Engineer: The binder covers a surface on one side of the target, built from a helical patch rich in greasy and aromatic side chains, a neighbouring strand region with charged residues, and a few loops. The target is the Phage-Barnase-EndoU-ColicinE5/D-RelE like nuclease 2 domain-containing protein from Anaerolineae bacterium. Its sequence, possibly one domain of the whole, is:
Target: MAKKRKSIVPLTPVQEAFERYSELMPAITDVRGERVEFDLGSYDHLLRYEGRIQYIGWIKETLENPDEIRQHFDKRLPFREIYINTIYVSLDDPTGTPFLVVVDRRIVLNFWTAFVPDAGHLRKARRGKLLWKPKN
The starting binder, an 89-residue minibinder, is:
Start: SKAERKARKKLYKRKVKRNKKNVPYFQKKADKLQVKVDKQQAKVDAAGGKDKKLVAKLKKLTSKYLSNLAKAAIAKWGIEFNKEMIKEQ
What holds the two together?

Analyst: Everything said here about binding, structures and outcomes alike, is inferred by computation; none of it is observed in an experiment. In the starting model, two binder helices do the work. On helix 1, R8 and L11 rest on target I107 and V108, Y12 hydrogen-bonds to target E37, and N22 and F26 reach target L40. On helix 2, I74 sits among target F18, Y21, M25, L40 and Y43, while A70 and A73 lie against F18. Beside them, K71 forms a salt bridge with target D44, W77 meets S22 and M25, and F81 covers P26 and E37. At the far end, M85 and E88 meet target R35.

Engineer: The first round carries two mutations, K15M on helix 1 and I74H on helix 2. K15 has only light contact with target E37, D39, V108 and N110; I74 is in the middle of the greasy patch. What happens?

Analyst: A large predicted loss. The model no longer settles on a placement for the binder, so there are no new contacts to read. A likely reason is that histidine is more polar than isoleucine and suits the greasy surroundings less well, but K15M also removes a positive charge near acidic residues, and the round can't separate the two.

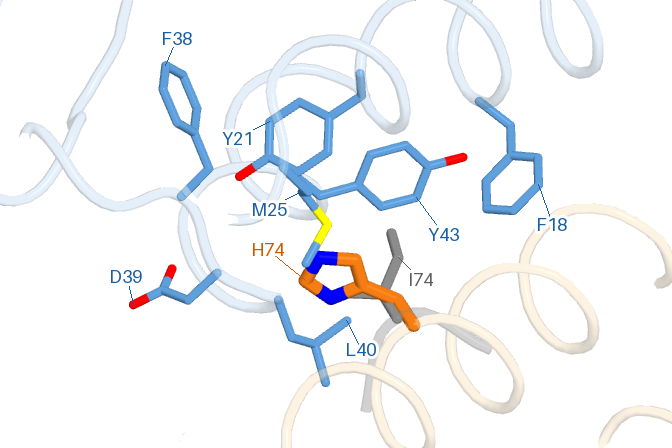
Close-up of I74H, with the variant laid onto the earlier design's pose: old side chain gray, new one orange, and target residues including F18, Y21, M25, L40 and Y43 blue. Throughout, dashed lines are the polar contacts of just the one model drawn; a bond that most other predictions lack is treated as absent in the text.

Engineer: The incumbent is still the starting design, then. Next is S63D, on helix 2, where the serine just grazes target V14. Does an acid change anything?

Analyst: Predicted affinity stays about level, so the incumbent stands. D63 has light contact with target T12 as well as V14. The position probably sits too far out on the rim for its charge to matter much.

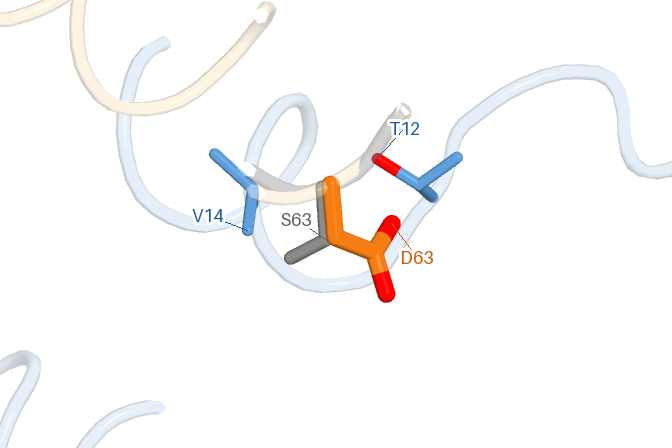
Close-up of S63D beside target T12 and V14.

Engineer: Now F81V, further along helix 2. The phenylalanine lies against target P26 and E37. How does the smaller side chain fare?

Analyst: No real change is predicted, and the starting design is kept. V81 still touches P26 but gives up E37. Elsewhere, K15 gains a salt bridge with target D39 while E88 loses its own with target R35. Valine is smaller but still greasy, which may be enough beside a proline.

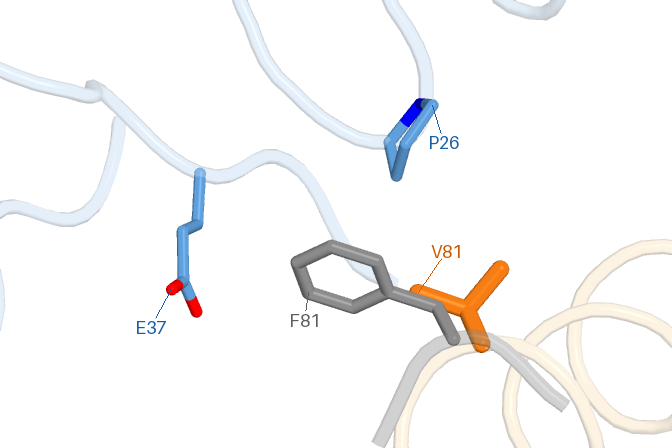
Close-up of F81V with target P26 and E37.

Engineer: Y12M is a single mutation on helix 1. Y12 hydrogen-bonds to target E37 and also lies against E37 and V108. Can methionine take over?

Analyst: Apparently not: predicted affinity is far lower, and the binder loses its defined placement. The incumbent is unchanged. Methionine is greasy and reasonably large, but it can't replace the tyrosine's hydrogen bond to E37, which is the likeliest cause.

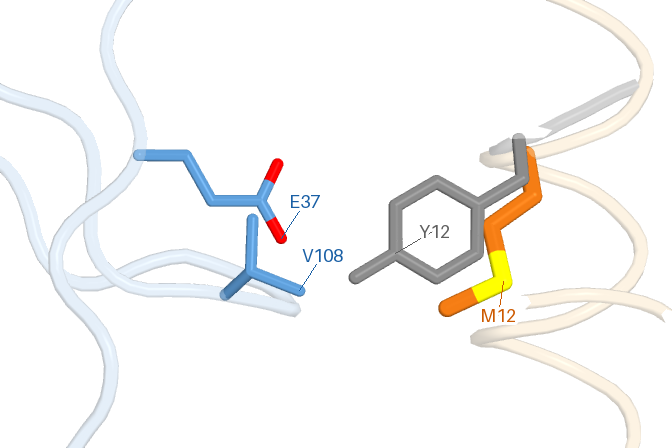
Close-up of Y12M near target E37 and V108.

Engineer: What about K71G on helix 2? That lysine touches target L40 and Y43 and pairs with the acid D44.

Analyst: This is another large predicted loss, again with no dependable placement, so the starting design carries on. Glycine has no side chain, so both the salt bridge and the greasy contact have nothing to form them. Glycine also tends to loosen a helix, which may add to the damage.

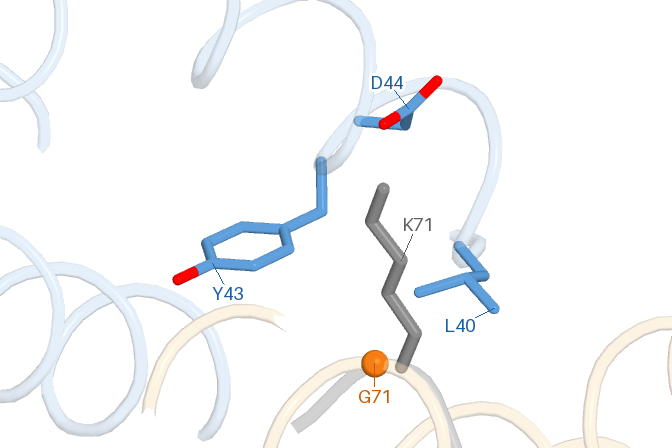
Close-up of K71G with target L40, Y43 and D44.

Engineer: The next round pairs T62S with I74Y, both on helix 2. T62 has no steady target contact, while I74 has its five greasy neighbours. Is a larger aromatic welcome there?

Analyst: Predicted affinity is lower, plainly though not drastically, and the incumbent stays. Y74 keeps all five neighbours and even adds a side-chain hydrogen bond to the backbone of target F18. Yet helix 1 suffers: A7 loses I107, and N22 and F26 both lose L40. Perhaps the bulkier tyrosine pushes the helices into a poorer fit. S62 still touches nothing steadily, though its share of the result isn't isolated.

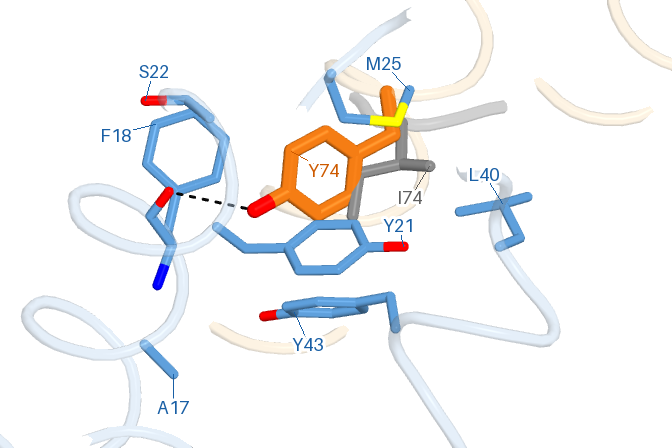
Close-up of I74Y among target residues including F18, Y21, M25, L40 and Y43.

Engineer: Q41R is next, at the end of helix 1, where the glutamine makes no steady contact with the target. Does the added positive charge count?

Analyst: The prediction barely moves, and the starting design remains the reference. R41 finds no steady partner either. With no contact before or after, there is little for the mutation to improve or spoil.

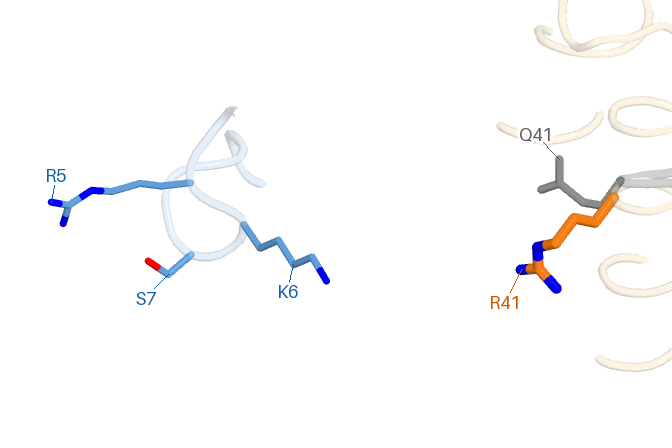
Close-up of Q41R near target R5, K6 and S7.

Engineer: Then comes Y12T together with D38E, both on helix 1. Y12 has its hydrogen bond to target E37 and its contact with V108; D38 has no steady contact. Threonine keeps a hydroxyl, so what does the model say?

Analyst: It predicts a large loss, with no trustworthy placement, and the incumbent holds. Threonine is much smaller than tyrosine, so its hydroxyl may simply not reach E37. D38E keeps the same charge at a site without target contact, but the round doesn't formally clear it.

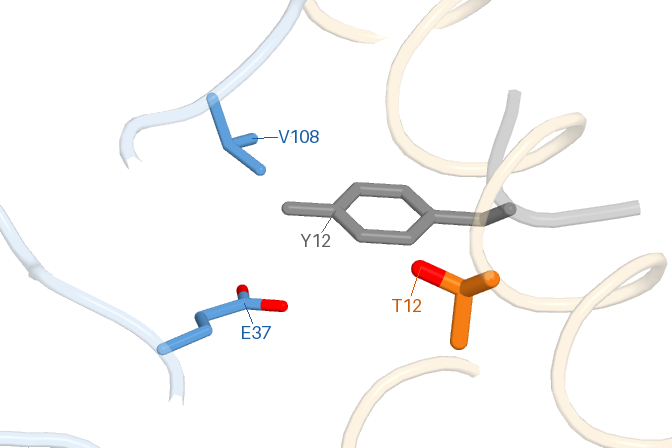
Close-up of Y12T by target E37 and V108.

Engineer: Back to position 41 with Q41A, still a residue without steady target contact. What does alanine do?

Analyst: Predicted affinity is about the same, and the incumbent is retained. A41 touches nothing steadily. K15 does pick up a hydrogen bond to target N110, but that alone evidently isn't enough to shift the prediction. Like arginine, alanine appears to be tolerated at this site.

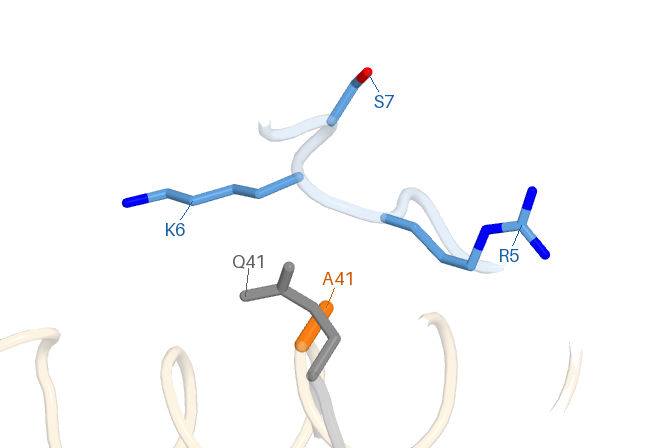
Close-up of Q41A near target R5, K6 and S7.

Engineer: The following round combines F26H on helix 1 with K83E on helix 2. F26 rests on target L40, and K83 has no steady contact. How does the pair do?

Analyst: This one is a clear predicted gain, and the double mutant becomes the incumbent. The contacts don't explain it well: H26 has a looser hold on L40 than the phenylalanine had, and E83 still meets nothing steadily. K15 gains a hydrogen bond to target N110, but the same bond appeared with Q41A without any benefit. The credit belongs to the pair, since neither mutation is tested alone.

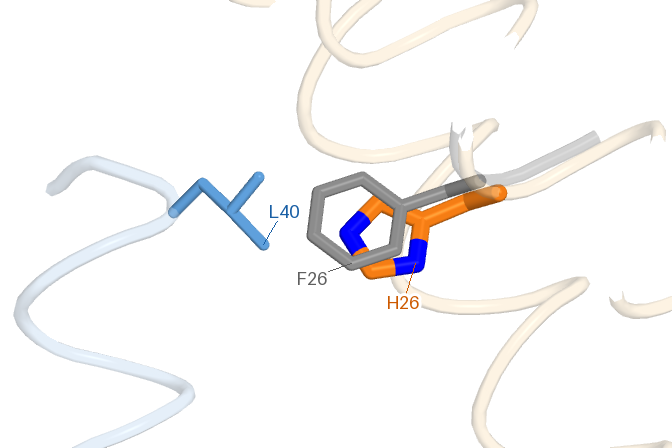
Close-up of F26H beside target L40.

Engineer: On that new background, with H26 and E83 in place, the next round is Y12G with F81Y. Y12 hydrogen-bonds to target E37 and lies against it; F81 covers P26 and E37. Can a tyrosine at 81 stand in for the one at 12?

Analyst: Not fully. Predicted affinity is lower, so the H26/E83 design stays in front. Y81 keeps P26 and E37 and adds a hydrogen bond to E37, but G12 has no steady contact, and M85 loses target R35. The new bond probably doesn't make up for what the glycine gives away, though the two effects come mixed.

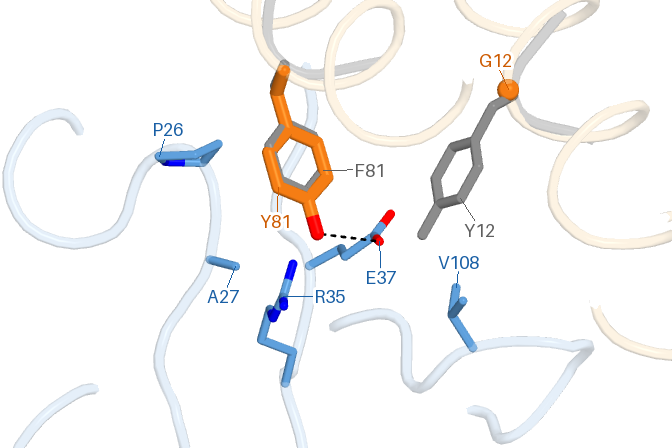
Close-up of F81Y and Y12G with target residues including P26, R35 and E37.

Engineer: The same two positions change again: Y12F and F81M. The old residues make the same contacts as before. Phenylalanine keeps the ring at 12 but drops the hydroxyl. Is the ring enough?

Analyst: The outcome is a large predicted loss, with the binder's placement no longer defined; the incumbent is untouched. Phenylalanine can't make the side-chain hydrogen bond to E37, which fits the result. F81M could contribute, although the smaller valine at 81 is tolerated in the starting design.

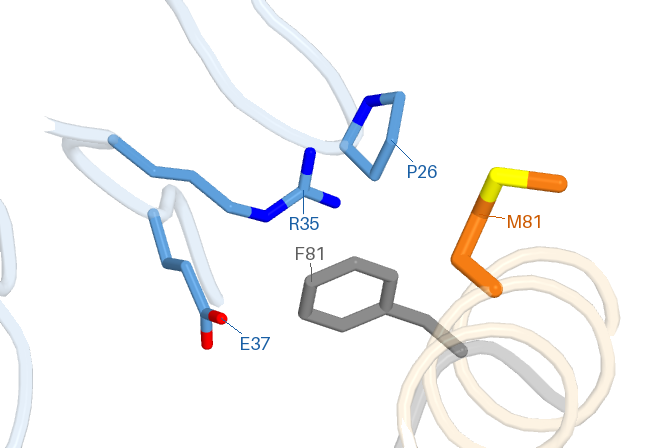
Close-up of F81M near target P26, R35 and E37.

Engineer: I74P comes alone, at the helix 2 position surrounded by target F18, Y21, M25, L40 and Y43. What does proline do there?

Analyst: Predicted affinity drops a long way and the model finds no settled placement, so the incumbent remains. Proline is greasy, but it disrupts helices. The likely problem is the helix that carries the neighbouring contacts, as well as the lost isoleucine.

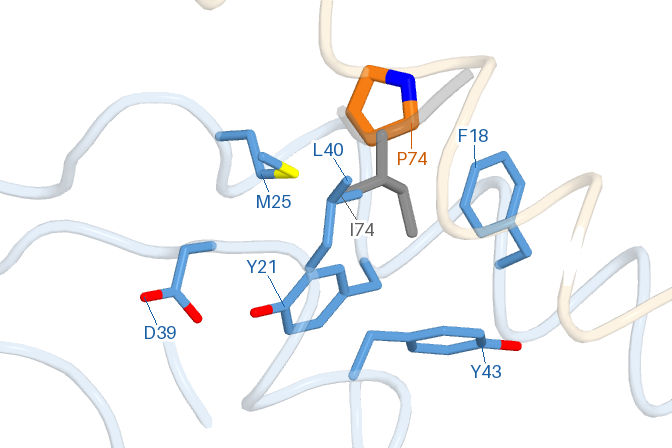
Close-up of I74P with target residues including F18, Y21, M25, L40 and Y43.

Engineer: K71W is also a single mutation. In the incumbent, K71 touches target L40, Y43 and D44 and holds its salt bridge with D44. Would a large aromatic do better against L40 and Y43?

Analyst: The model says no, by a wide margin: a large predicted loss, and again no reliable placement. The incumbent stays. Tryptophan offers plenty of greasy surface but no positive charge for D44. Glycine fails at this site too, and the missing charge is common to both.

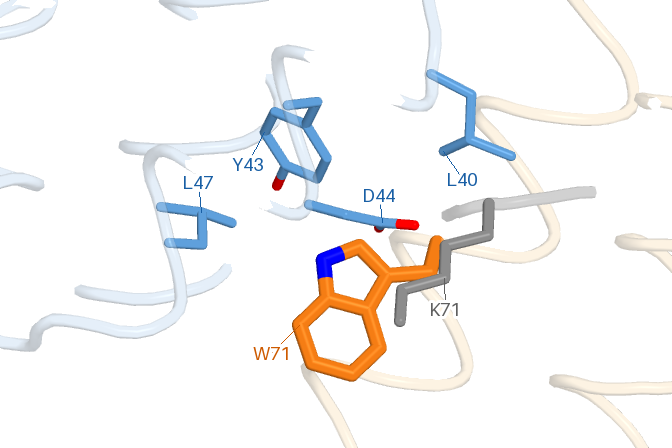
Close-up of K71W by target L40, Y43, D44 and L47.

Engineer: Next, L11Q on helix 1 with S67D on helix 2. L11 rests on target I107 and V108; S67 only brushes V14. What does the added polarity do?

Analyst: It comes with a predicted loss of moderate size, and the incumbent keeps its place. Q11 retains I107 but not V108, though Y12 now touches V108. D67 has light contact with V14, Y43 and L47. Polar glutamine is probably a poor match for two greasy residues, but the new acid beside greasy neighbours may share the blame.

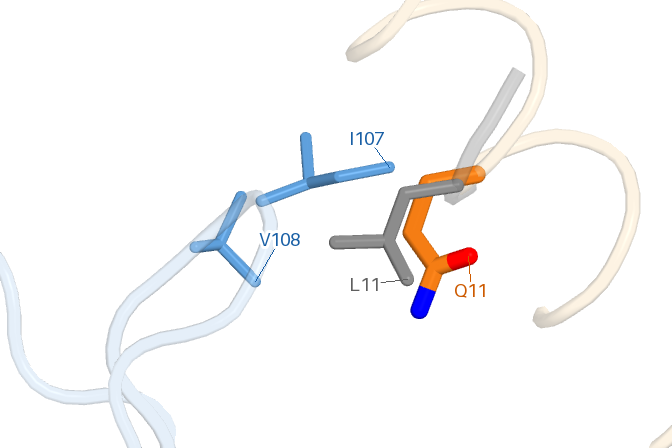
Close-up of L11Q with target I107 and V108.

Engineer: Y12A and E88R arrive together. Y12 still has its hydrogen bond to target E37, and E88 lightly touches target R35. What follows?

Analyst: Predicted affinity is far lower, and the incumbent is kept. Neither A12 nor R88 has a steady contact. R8 also loses I107, and M85 loses R35. Alanine is too small to replace the tyrosine's contacts, and an arginine facing R35 would put like charges together; the round can't weigh one against the other.

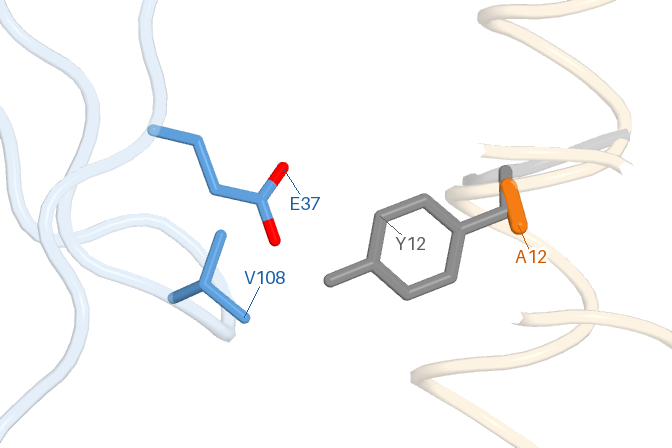
Close-up of Y12A near target E37 and V108.

Engineer: Now W77M alone, on helix 2. The tryptophan touches target F18, S22 and M25. What does the slimmer side chain do?

Analyst: It brings a plain predicted gain, and M77 joins H26 and E83 in the incumbent. The new residue keeps F18 and M25 but lets go of S22. The contact list doesn't explain why less contact scores better; perhaps the smaller, flexible methionine fits the greasy patch with less crowding. Here the credit is clear, because nothing else changes.

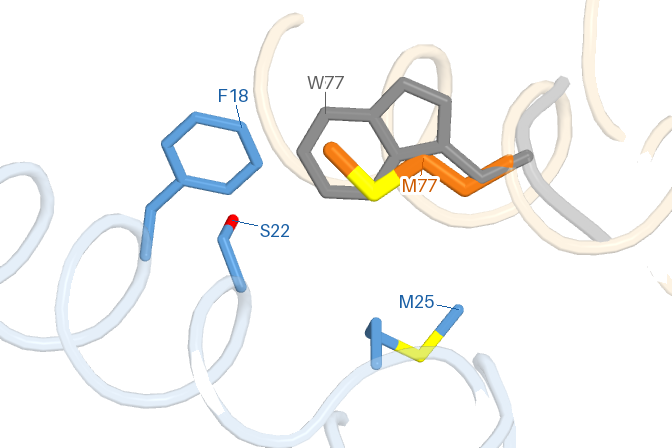
Close-up of W77M with target F18, S22 and M25.

Engineer: With M77 in place, the next round is L11V and I74L. L11 rests on target I107 and V108, and I74 on its usual five neighbours. Both replacements stay greasy, so does the interface mind?

Analyst: It seems to: predicted affinity is lower, and the incumbent survives. V11 keeps I107 but loses V108, and L74 keeps all its neighbours except L40. Y12 gains V108 and R18 forms a salt bridge with target D39, yet these don't compensate. A small change in shape may be enough to loosen the fit, though which mutation costs more is unknown.

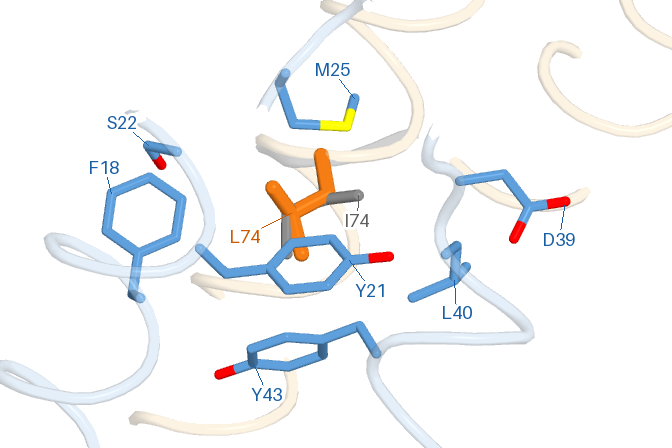
Close-up of I74L among target residues including F18, Y21, M25, L40 and Y43.

Engineer: Which design stands as the overall best?

Analyst: The one with F26H, K83E and W77M, which has a large predicted gain over the start. Its sequence is:
Best design: SKAERKARKKLYKRKVKRNKKNVPYHQKKADKLQVKVDKQQAKVDAAGGKDKKLVAKLKKLTSKYLSNLAKAAIAKMGIEFNEEMIKEQ

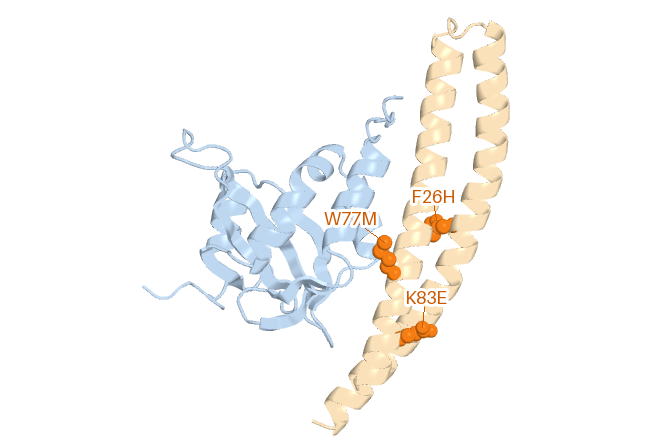
The whole complex, target pale blue and binder pale orange, with the side chains that differ from the start shown as orange spheres.

Engineer: What, then, does this target want from a binder?

Analyst: The predictions favor two helices that combine a greasy centre with a few well-placed polar contacts. At 12, they favor tyrosine, which hydrogen-bonds to target E37. Methionine alone is heavily penalised, and glycine, alanine, threonine and phenylalanine all fall in rounds with a second mutation. At 71, they favor a long, positively charged side chain that meets D44 while lying along L40 and Y43; glycine and tryptophan each fail alone.

At 74, isoleucine suits the pocket of F18, Y21, M25, L40 and Y43. Proline is clearly to be avoided. Histidine, tyrosine and leucine also do worse, but always with a partner mutation, so those verdicts are softer. The same caution applies at 11, where leucine against I107 and V108 outdoes glutamine and valine only in paired rounds.

Engineer: And where is there freedom?

Analyst: At 77, methionine is favored over tryptophan, so more bulk isn't automatically better. Position 81 accepts valine in place of phenylalanine, which suggests that a greasy side chain beside P26 is enough. Positions 41 and 63 tolerate change with little effect. H26 and E83 are worth keeping as a pair, with the reason left open. In short, the predictions favor protecting Y12, K71 and I74 first, and avoiding anything that strips the charge at 71 or breaks helix 2.